# Side chains at the interface of a minibinder and a HicB-like antitoxin

The target was a HicB-like antitoxin of toxin-antitoxin system domain-containing protein.

Target sequence: MCYTPPTGLAMTYYTFEIVVEKEAEDEGYMAYSPTLPGCFSNGKTIEAAKRNIREAIQQHLQSLLATGQSIPQNEKLVHVEELTVAVP

Starting minibinder: GVFKRMVKKALEVIESEEMKKRFLEVADKILKLIKEEKEEYDIKITVAINVTEEQVKVLKSIAKKQKEKGAEVVFLYDKIKKIVILIIMRKSNQ

Every structure and binding outcome described here was predicted by computation, and none was measured.

## The strand pairing and its neighbouring helices

The first design applied p.Asp42Gly + p.Leu59Gly to the starting binder, which served as the reference, meaning the best design so far. Binder Asp42, in the first strand, had hydrogen-bonded to target Asn52, and Leu59, in the third helix, had rested against target Ser63. One would expect this variant to bind far more weakly than the reference. Gly42 only grazed the target, and Gly59 made no lasting contact. Glycine removes a side chain and frees the backbone, so either substitution could have destabilised its part of the fold.

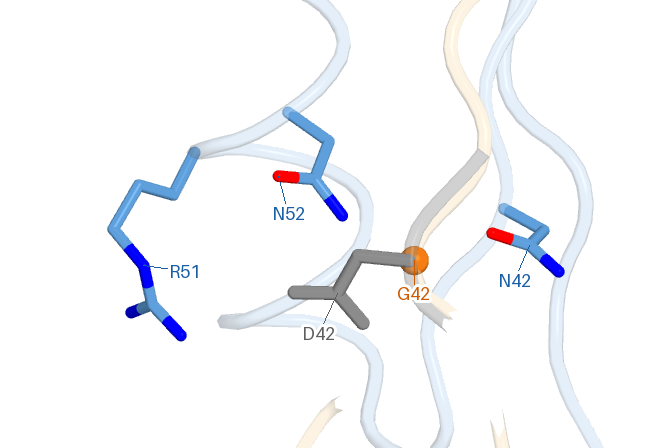
Binder p.Asp42Gly near target Asn42, Arg51 and Asn52, with the old side chain gray, the new one orange and target residues blue. Only one of the repeated predictions is pictured each time, with dashes for its possible hydrogen bonds; some don't hold up in repeat predictions, and the text doesn't count them.

Next, p.Val2Asp replaced a valine of the binder's first helix that lay against target Asp26, Gly28 and Met30. Predicted affinity was essentially retained, and the reference stayed. Asp2 still touched target Gly28 and gained a hydrogen bond to target Asn42, which may have offset the lost packing.

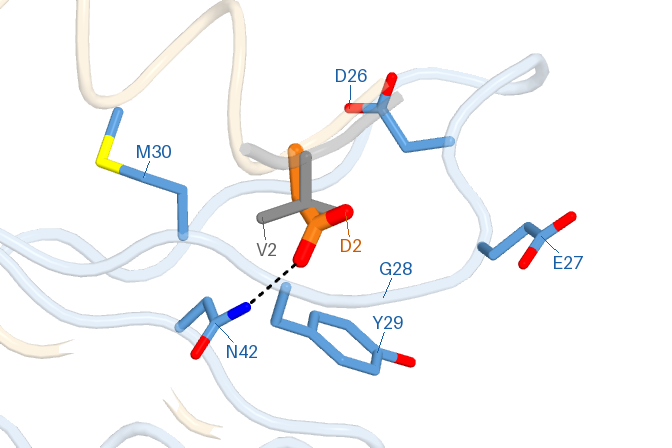
Binder p.Val2Asp beside target residues Asp26 to Met30 and Asn42.

In p.Lys9Glu + p.Ile62Pro, the binder gave up a first-helix lysine lying across target Met30, Tyr32 and Phe40, and a third-helix isoleucine touching target Gln59 and Gln62. Incorporating the pair was predicted to reduce affinity. Glu9 no longer reached target Tyr32, and Pro62 kept only target Gln59. Glutamate offers less hydrocarbon than lysine, while proline interrupts helical hydrogen bonding, so both were plausible causes.

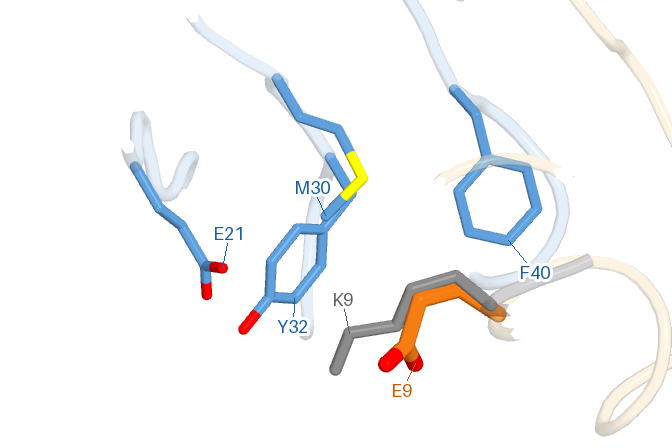
Binder p.Lys9Glu with target Glu21, Met30, Tyr32 and Phe40.

The design p.Val2Met + p.Ile43Asp changed the valine beside target Met30 again, along with a binder strand residue whose backbone paired with target Asn42. Grafting these onto the reference greatly loosened its predicted grip. Met2 shifted from target Met30 toward Tyr29 and Asn42. Asp43 kept the pairing and added a hydrogen bond to target Asn42, but neighbouring binder Tyr41 lost its own. Aspartate is poorly suited to strands and may have unsettled this one, although the methionine could also have contributed.

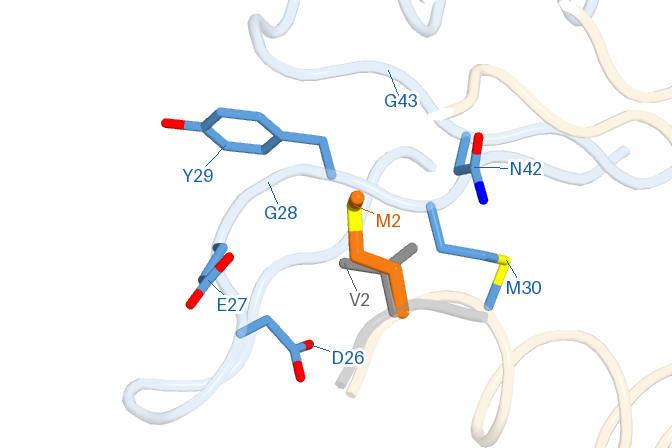
Binder p.Val2Met near target Asp26, Gly28, Tyr29, Met30 and Asn42.

With p.Ile43Asn + p.Ile88Lys, the same paired isoleucine changed together with one in the binder's third strand that just brushed target Gln59. The predicted effect was to reduce binding. Asn43 preserved the backbone bonds, Lys88 made no stable contact, and binder Ile62 lost target Gln62. Such modest differences explained little, though losing branched, hydrophobic side chains may have weakened the binder's sheet.

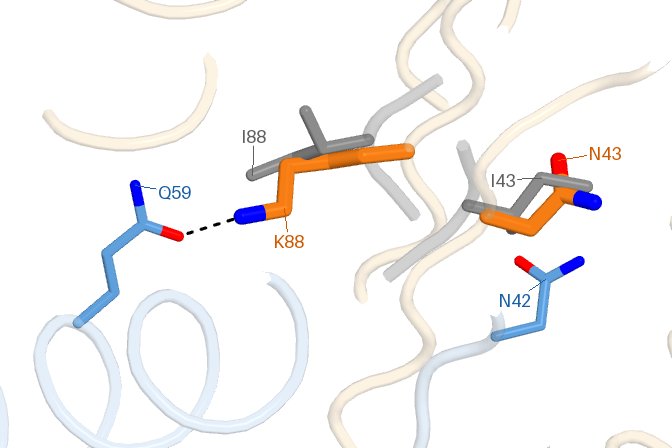
Binder p.Ile43Asn + p.Ile88Lys with target Asn42 and Gln59.

Charged binder residues were exchanged in p.Arg5Asn + p.Glu40Asn. Arg5, in the first helix, had formed salt bridges with target Glu21 and Asp26, and the loop residue Glu40 had formed one with target Lys44. Engineered into the reference, the pair loosened modelled binding. Asn5 touched only target Met30, and Asn40 scarcely reached target Lys44. Lost charge pairing was the likely reason, but this design could not show which site mattered.

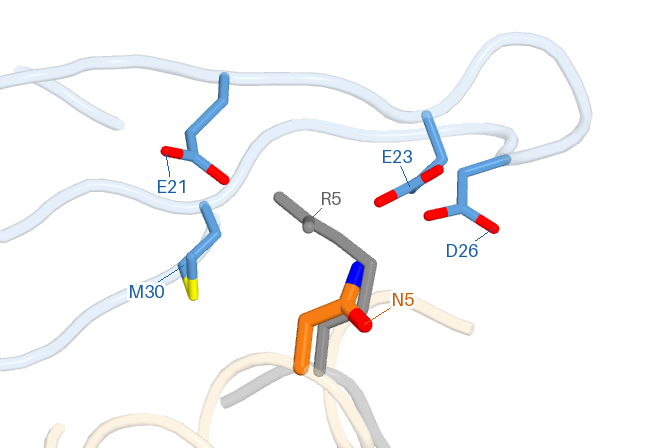
Binder p.Arg5Asn among target Glu21, Glu23, Asp26 and Met30.

## The face opposite target Glu55 and Gln59

The design p.Lys44Ile + p.Lys60Glu replaced two binder lysines. Lys44, in the first strand, had lain along target Asn52, Glu55 and Ala56, with a salt bridge to Glu55, whereas Lys60, in the third helix, had no regular target partner. One would expect this variant to bind more tightly, and it became the reference. Ile44 packed against target Glu55 and Ala56, while binder Gln66 and Arg90 took over polar bonding to Glu55. Binder Gln55 lost its hydrogen bond to target Ser63. Isoleucine favours strands and plausibly suited this surface, but Glu60, though out of contact, could not be excluded as a contributor.

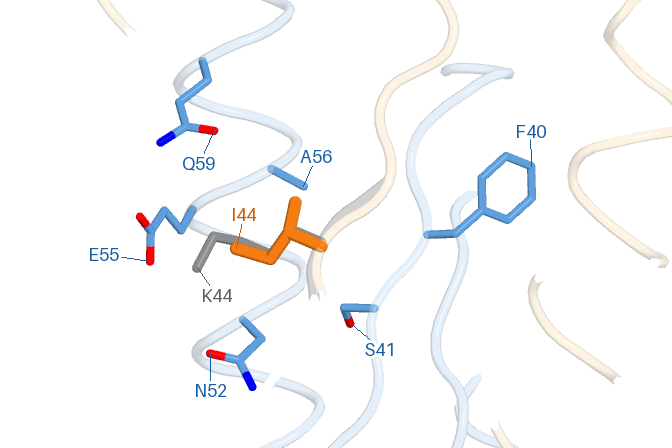
Binder p.Lys44Ile facing target Asn52, Glu55, Ala56 and Gln59.

Then p.Arg90Ala removed the binder's third-strand arginine, newly bridged to target Glu55. Predicted affinity remained about level, and the substitution was not kept. Ala90 lost contact with the target, and the hydrogen bond from binder Asp42 to target Asn52 also disappeared. Apparently neither interaction was essential, perhaps because water competes well for such polar groups.

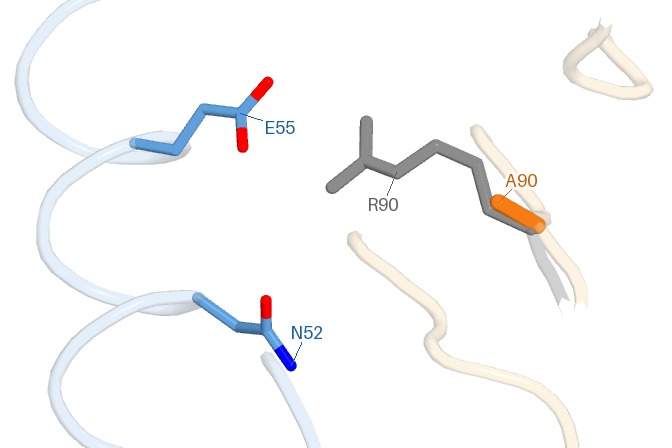
Binder p.Arg90Ala near target Asn52 and Glu55.

The substitution p.Ile88Ser returned to the binder isoleucine that grazed target Gln59. Incorporating it was not predicted to alter affinity appreciably, so the reference stood. Ser88 made no persistent contact, and binder Gln55 regained its hydrogen bond to target Ser63. This tolerance hinted that position 43 had caused the earlier loss with p.Ile43Asn + p.Ile88Lys, although serine is no stand-in for lysine.

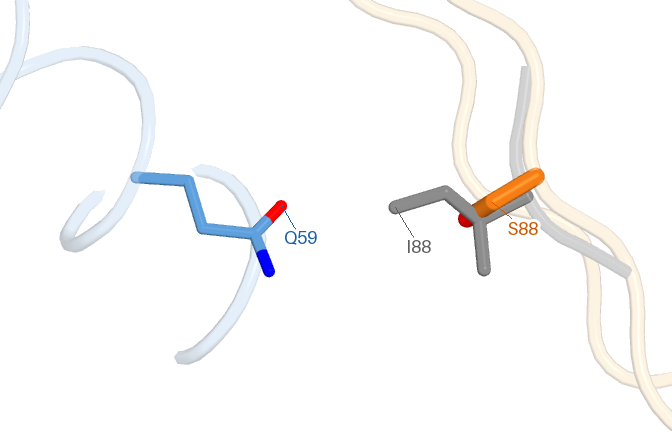
Binder p.Ile88Ser beside target Gln59.

## The binder's amino terminus and the approach to its first strand

At the binder's amino terminus, p.Gly1Arg replaced a glycine that lay just within reach of target Asp26. Grafting it onto the reference sharply loosened the predicted grip. Arg1 lay against target Glu25 and hydrogen-bonded to its backbone, while binder Arg5 lost its packing on target Met30. The bulky newcomer may have shifted the helix, but the contacts did not account for so large a drop.

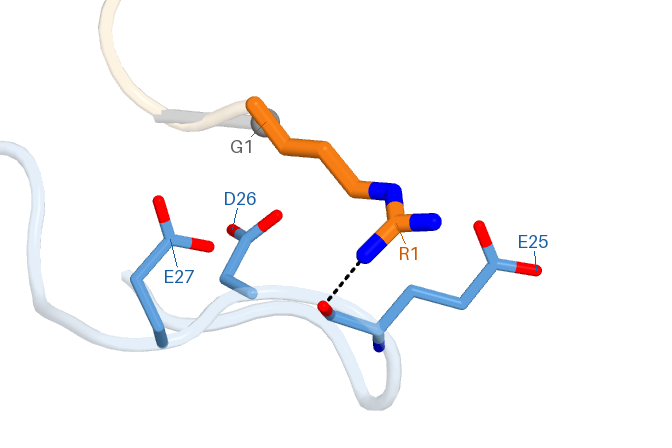
Binder p.Gly1Arg beside target Glu25, Asp26 and Glu27.

In p.Glu40Ala + p.Arg90Lys, both original binder residues had formed salt bridges, Glu40 with target Lys44 and Arg90 with target Glu55. Glu40 had also sat near the like charge of target Glu27. The predicted effect was to leave binding much as it was, and the reference was unchanged. Lys90 maintained its bridge, while Ala40 hardly touched target Lys44. Removing the glutamate may have cancelled an attraction and a repulsion together.

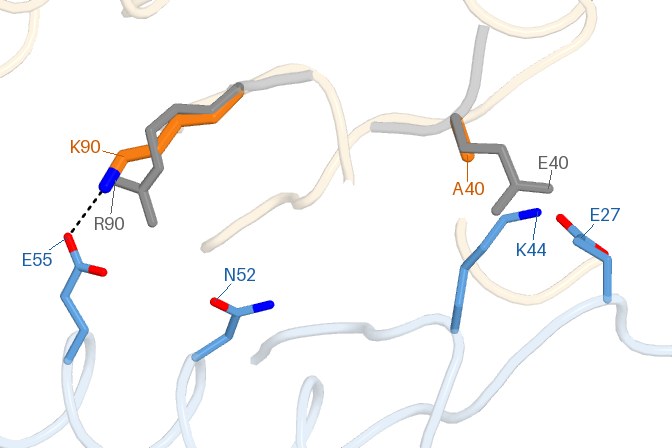
Binder p.Glu40Ala + p.Arg90Lys with target Glu27, Lys44, Asn52 and Glu55.

The design p.Asp42Thr + p.Ile44Glu altered the binder's first strand, where Asp42 had bonded to target Asn52 and Ile44 had covered target Glu55 and Ala56. Engineered into the reference, these substitutions weakened predicted binding. Thr42 touched target Asn52 without a hydrogen bond, and Glu44 placed a negative charge beside target Glu55. Binder Gln66 lost its bond to that glutamate, and binder Ile43 no longer paired backbone to backbone with target Asn42. Repulsion disturbing the strand was a reasonable explanation, though neither substitution was tested alone.

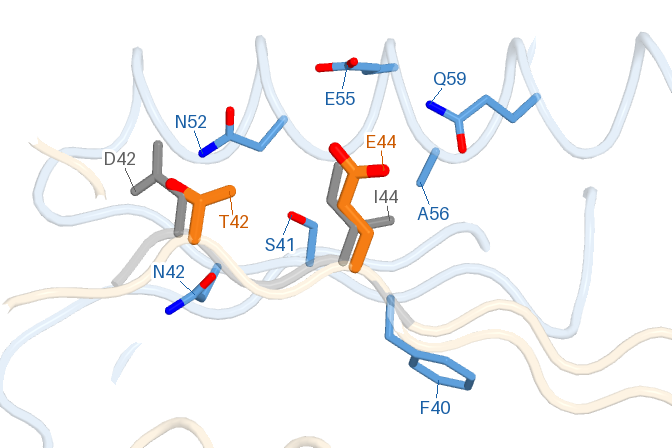
Binder p.Asp42Thr + p.Ile44Glu with target Asn42, Asn52, Glu55 and Ala56.

Back in the first helix, p.Val2Met + p.Arg5Lys replaced the binder valine on target Asp26, Gly28 and Met30 and the arginine bridging target Glu21 and Asp26. One would expect weaker binding than with the reference. Met2 traded target Gly28 for Tyr29, and Lys5 formed a salt bridge with target Glu23 in place of the former ones. Arginine's broad charged group may span this acidic cluster better, but methionine had also appeared in an earlier design predicted to bind more weakly.

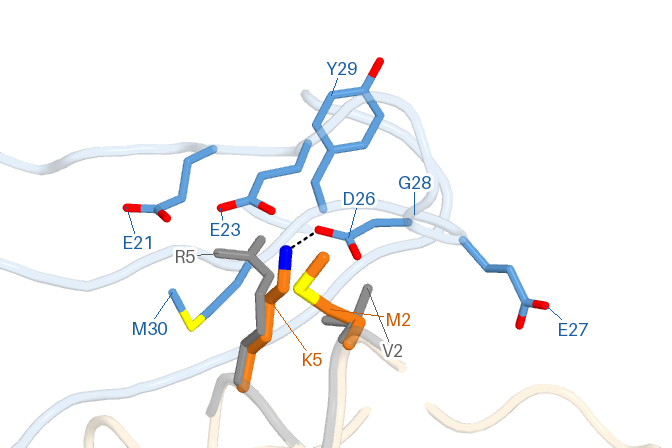
Binder p.Val2Met + p.Arg5Lys near target Glu21, Glu23, Asp26, Tyr29 and Met30.

## Around target His60 and Lys44

The single substitution p.Thr46Ile changed a residue of the binder's first strand that had rested on target His60. Predicted affinity improved, and this design became the reference. Ile46 kept target His60 and reached Ala56 as well, while binder Val2 gained contact with target Asn42. Isoleucine shares threonine's strand-friendly branching but is larger and nonpolar, so it probably filled the space against the target helix more completely.

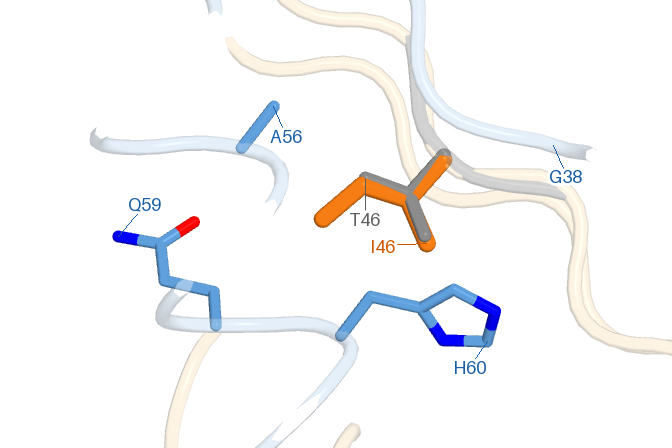
Binder p.Thr46Ile with target Gly38, Ala56, Gln59 and His60.

Next, p.Glu40Ala was tried alone, removing the binder's salt bridge to target Lys44. Incorporating it was predicted to make little difference to affinity, and it was not adopted. Ala40 had no settled contact, and binder Val2 lost its contacts with target Glu27 and Asn42. The bridge therefore seemed dispensable, pointing toward Arg5 as the likelier source of the loss with p.Arg5Asn + p.Glu40Asn.

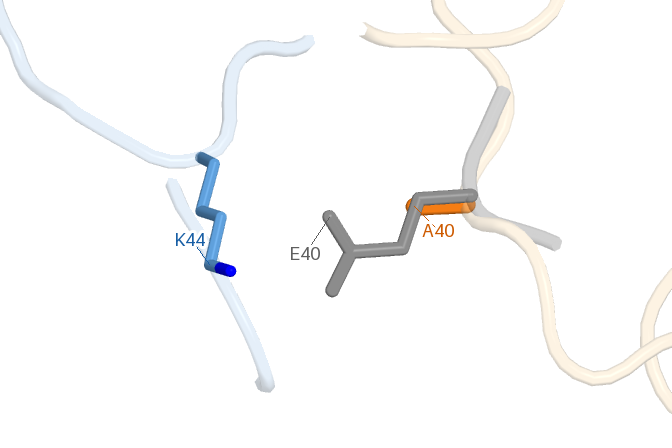
Binder p.Glu40Ala beside target Lys44.

In the binder's third helix, p.Leu59Phe enlarged the residue lying on target Ser63. Grafting it onto the reference left the predicted grip about the same, so leucine stayed. Phe59 touched target His60 as well as Ser63, and binder Ile44 reached target Asn52. The site evidently had room for a ring, but the added contact brought no clear benefit.

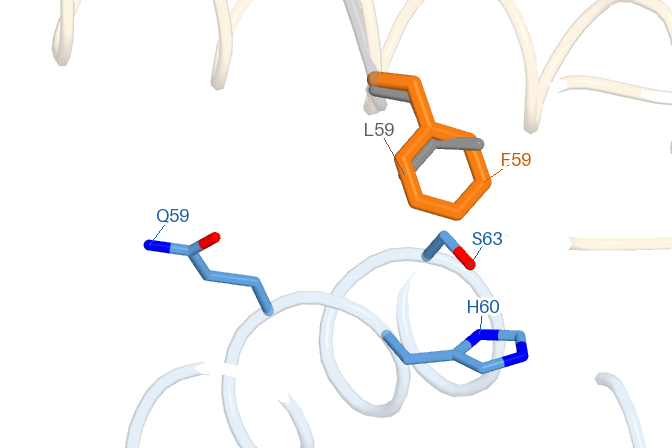
Binder p.Leu59Phe near target Gln59, His60 and Ser63.

## The Phe40 patch of the target and the binder's periphery

The design p.Lys9Phe + p.Ala10Lys changed adjacent residues in the binder's first helix. Lys9 had spanned target Met30, Tyr32 and Phe40, and Ala10 had sat against Phe40. The predicted effect was a large reduction in binding. Phe9 retained only target Phe40, while Lys10 touched that ring and hydrogen-bonded to the backbone of target Gly38. Binder Val2 and Met6 both lost target Asn42. A rigid ring replacing a flexible chain, or a long charged residue crowding alanine's place, could have displaced the helix.

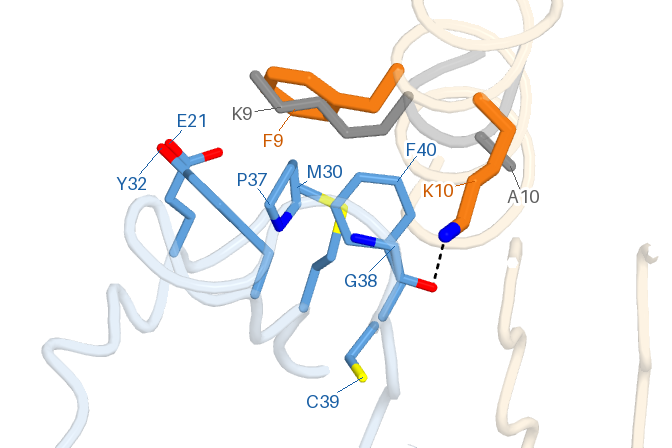
Binder p.Lys9Phe + p.Ala10Lys with target Met30, Tyr32, Gly38 and Phe40.

In p.Glu72Asn + p.Gln94Asn, binder Glu72, in the second strand, had made no regular target contact, and the terminal Gln94 had only skimmed target Lys44 and Thr45. Engineered into the reference, the pair roughly preserved predicted binding and was not retained. Neither asparagine engaged the target, as one might expect for peripheral sites. Binder Val2 lost target Glu27 and Asn42 without apparent cost.

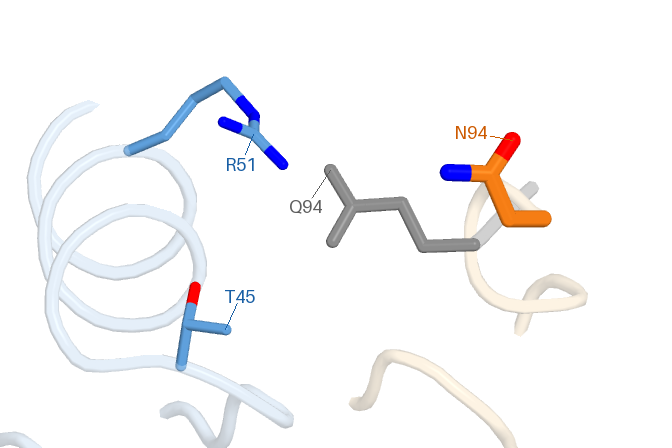
Binder p.Gln94Asn near target Thr45 and Arg51.

The substitution p.Phe75Leu affected a residue of the binder's second strand with no consistent target contact. One would expect this variant to bind about as tightly as the reference, which stayed in place. Leu75 likewise remained clear of the target, and binder Val2 again lost target Asn42. The fold apparently accepted the smaller hydrophobic residue.

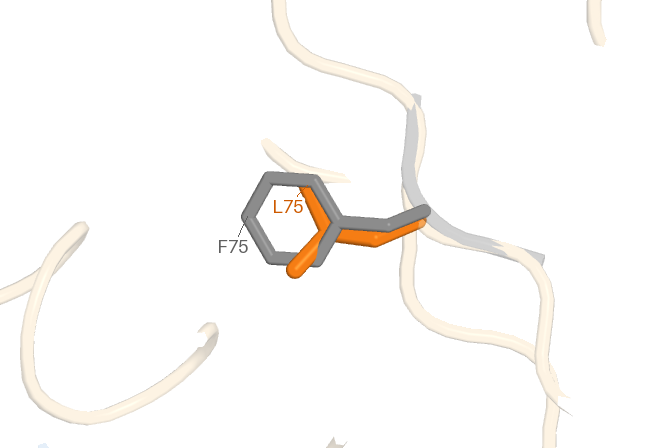
Binder p.Phe75Leu, with no target residue close enough to be drawn.

## What the target asks of a binder

The best design overall carried p.Lys44Ile + p.Thr46Ile + p.Lys60Glu. Its interface was predicted with confidence, and it was expected to bind more tightly than the starting binder.

Final sequence: GVFKRMVKKALEVIESEEMKKRFLEVADKILKLIKEEKEEYDIIIIVAINVTEEQVKVLESIAKKQKEKGAEVVFLYDKIKKIVILIIMRKSNQ

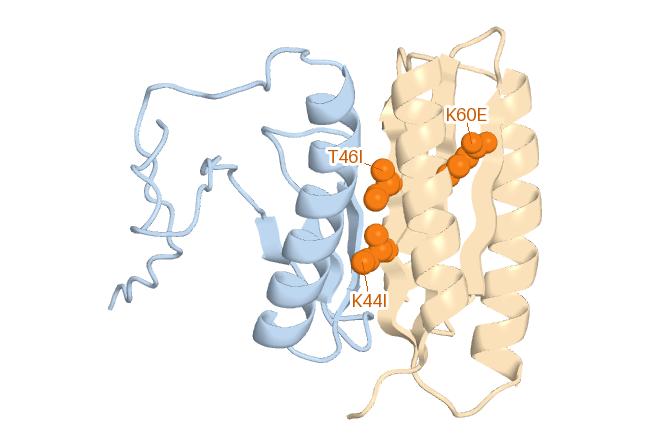
The final complex, with the target pale blue, the binder pale orange and side chains that differ from the start as orange spheres.

The predictions favoured a binder strand whose residues 43, 45 and 47 paired with the backbone of target Asn42, Phe40 and Gly38. Along it, they favoured branched, nonpolar side chains, with Ile43 retained and isoleucines at 44 and 46 against target Glu55, Ala56 and His60. Only the gain at 46 was isolated.

In the binder's first helix, the preferred arrangement kept Gly1, valine or aspartate at 2, and Arg5 at the target's acidic cluster. Met6, flexible Lys9 and small Ala10 together covered target Met30, Tyr32 and Phe40. In the third helix, leucine or phenylalanine suited position 59 against target Ser63, and Ile62 rested on target Gln59. The salt bridges from binder positions 40 and 90 appeared optional.

The predictions argued against arginine at binder position 1. From combined substitutions, they also cautioned against aspartate or asparagine at 43, a negative charge at 44 beside target Glu55, bulk at 10, and glycine or proline in the binder's contacting strand and helices.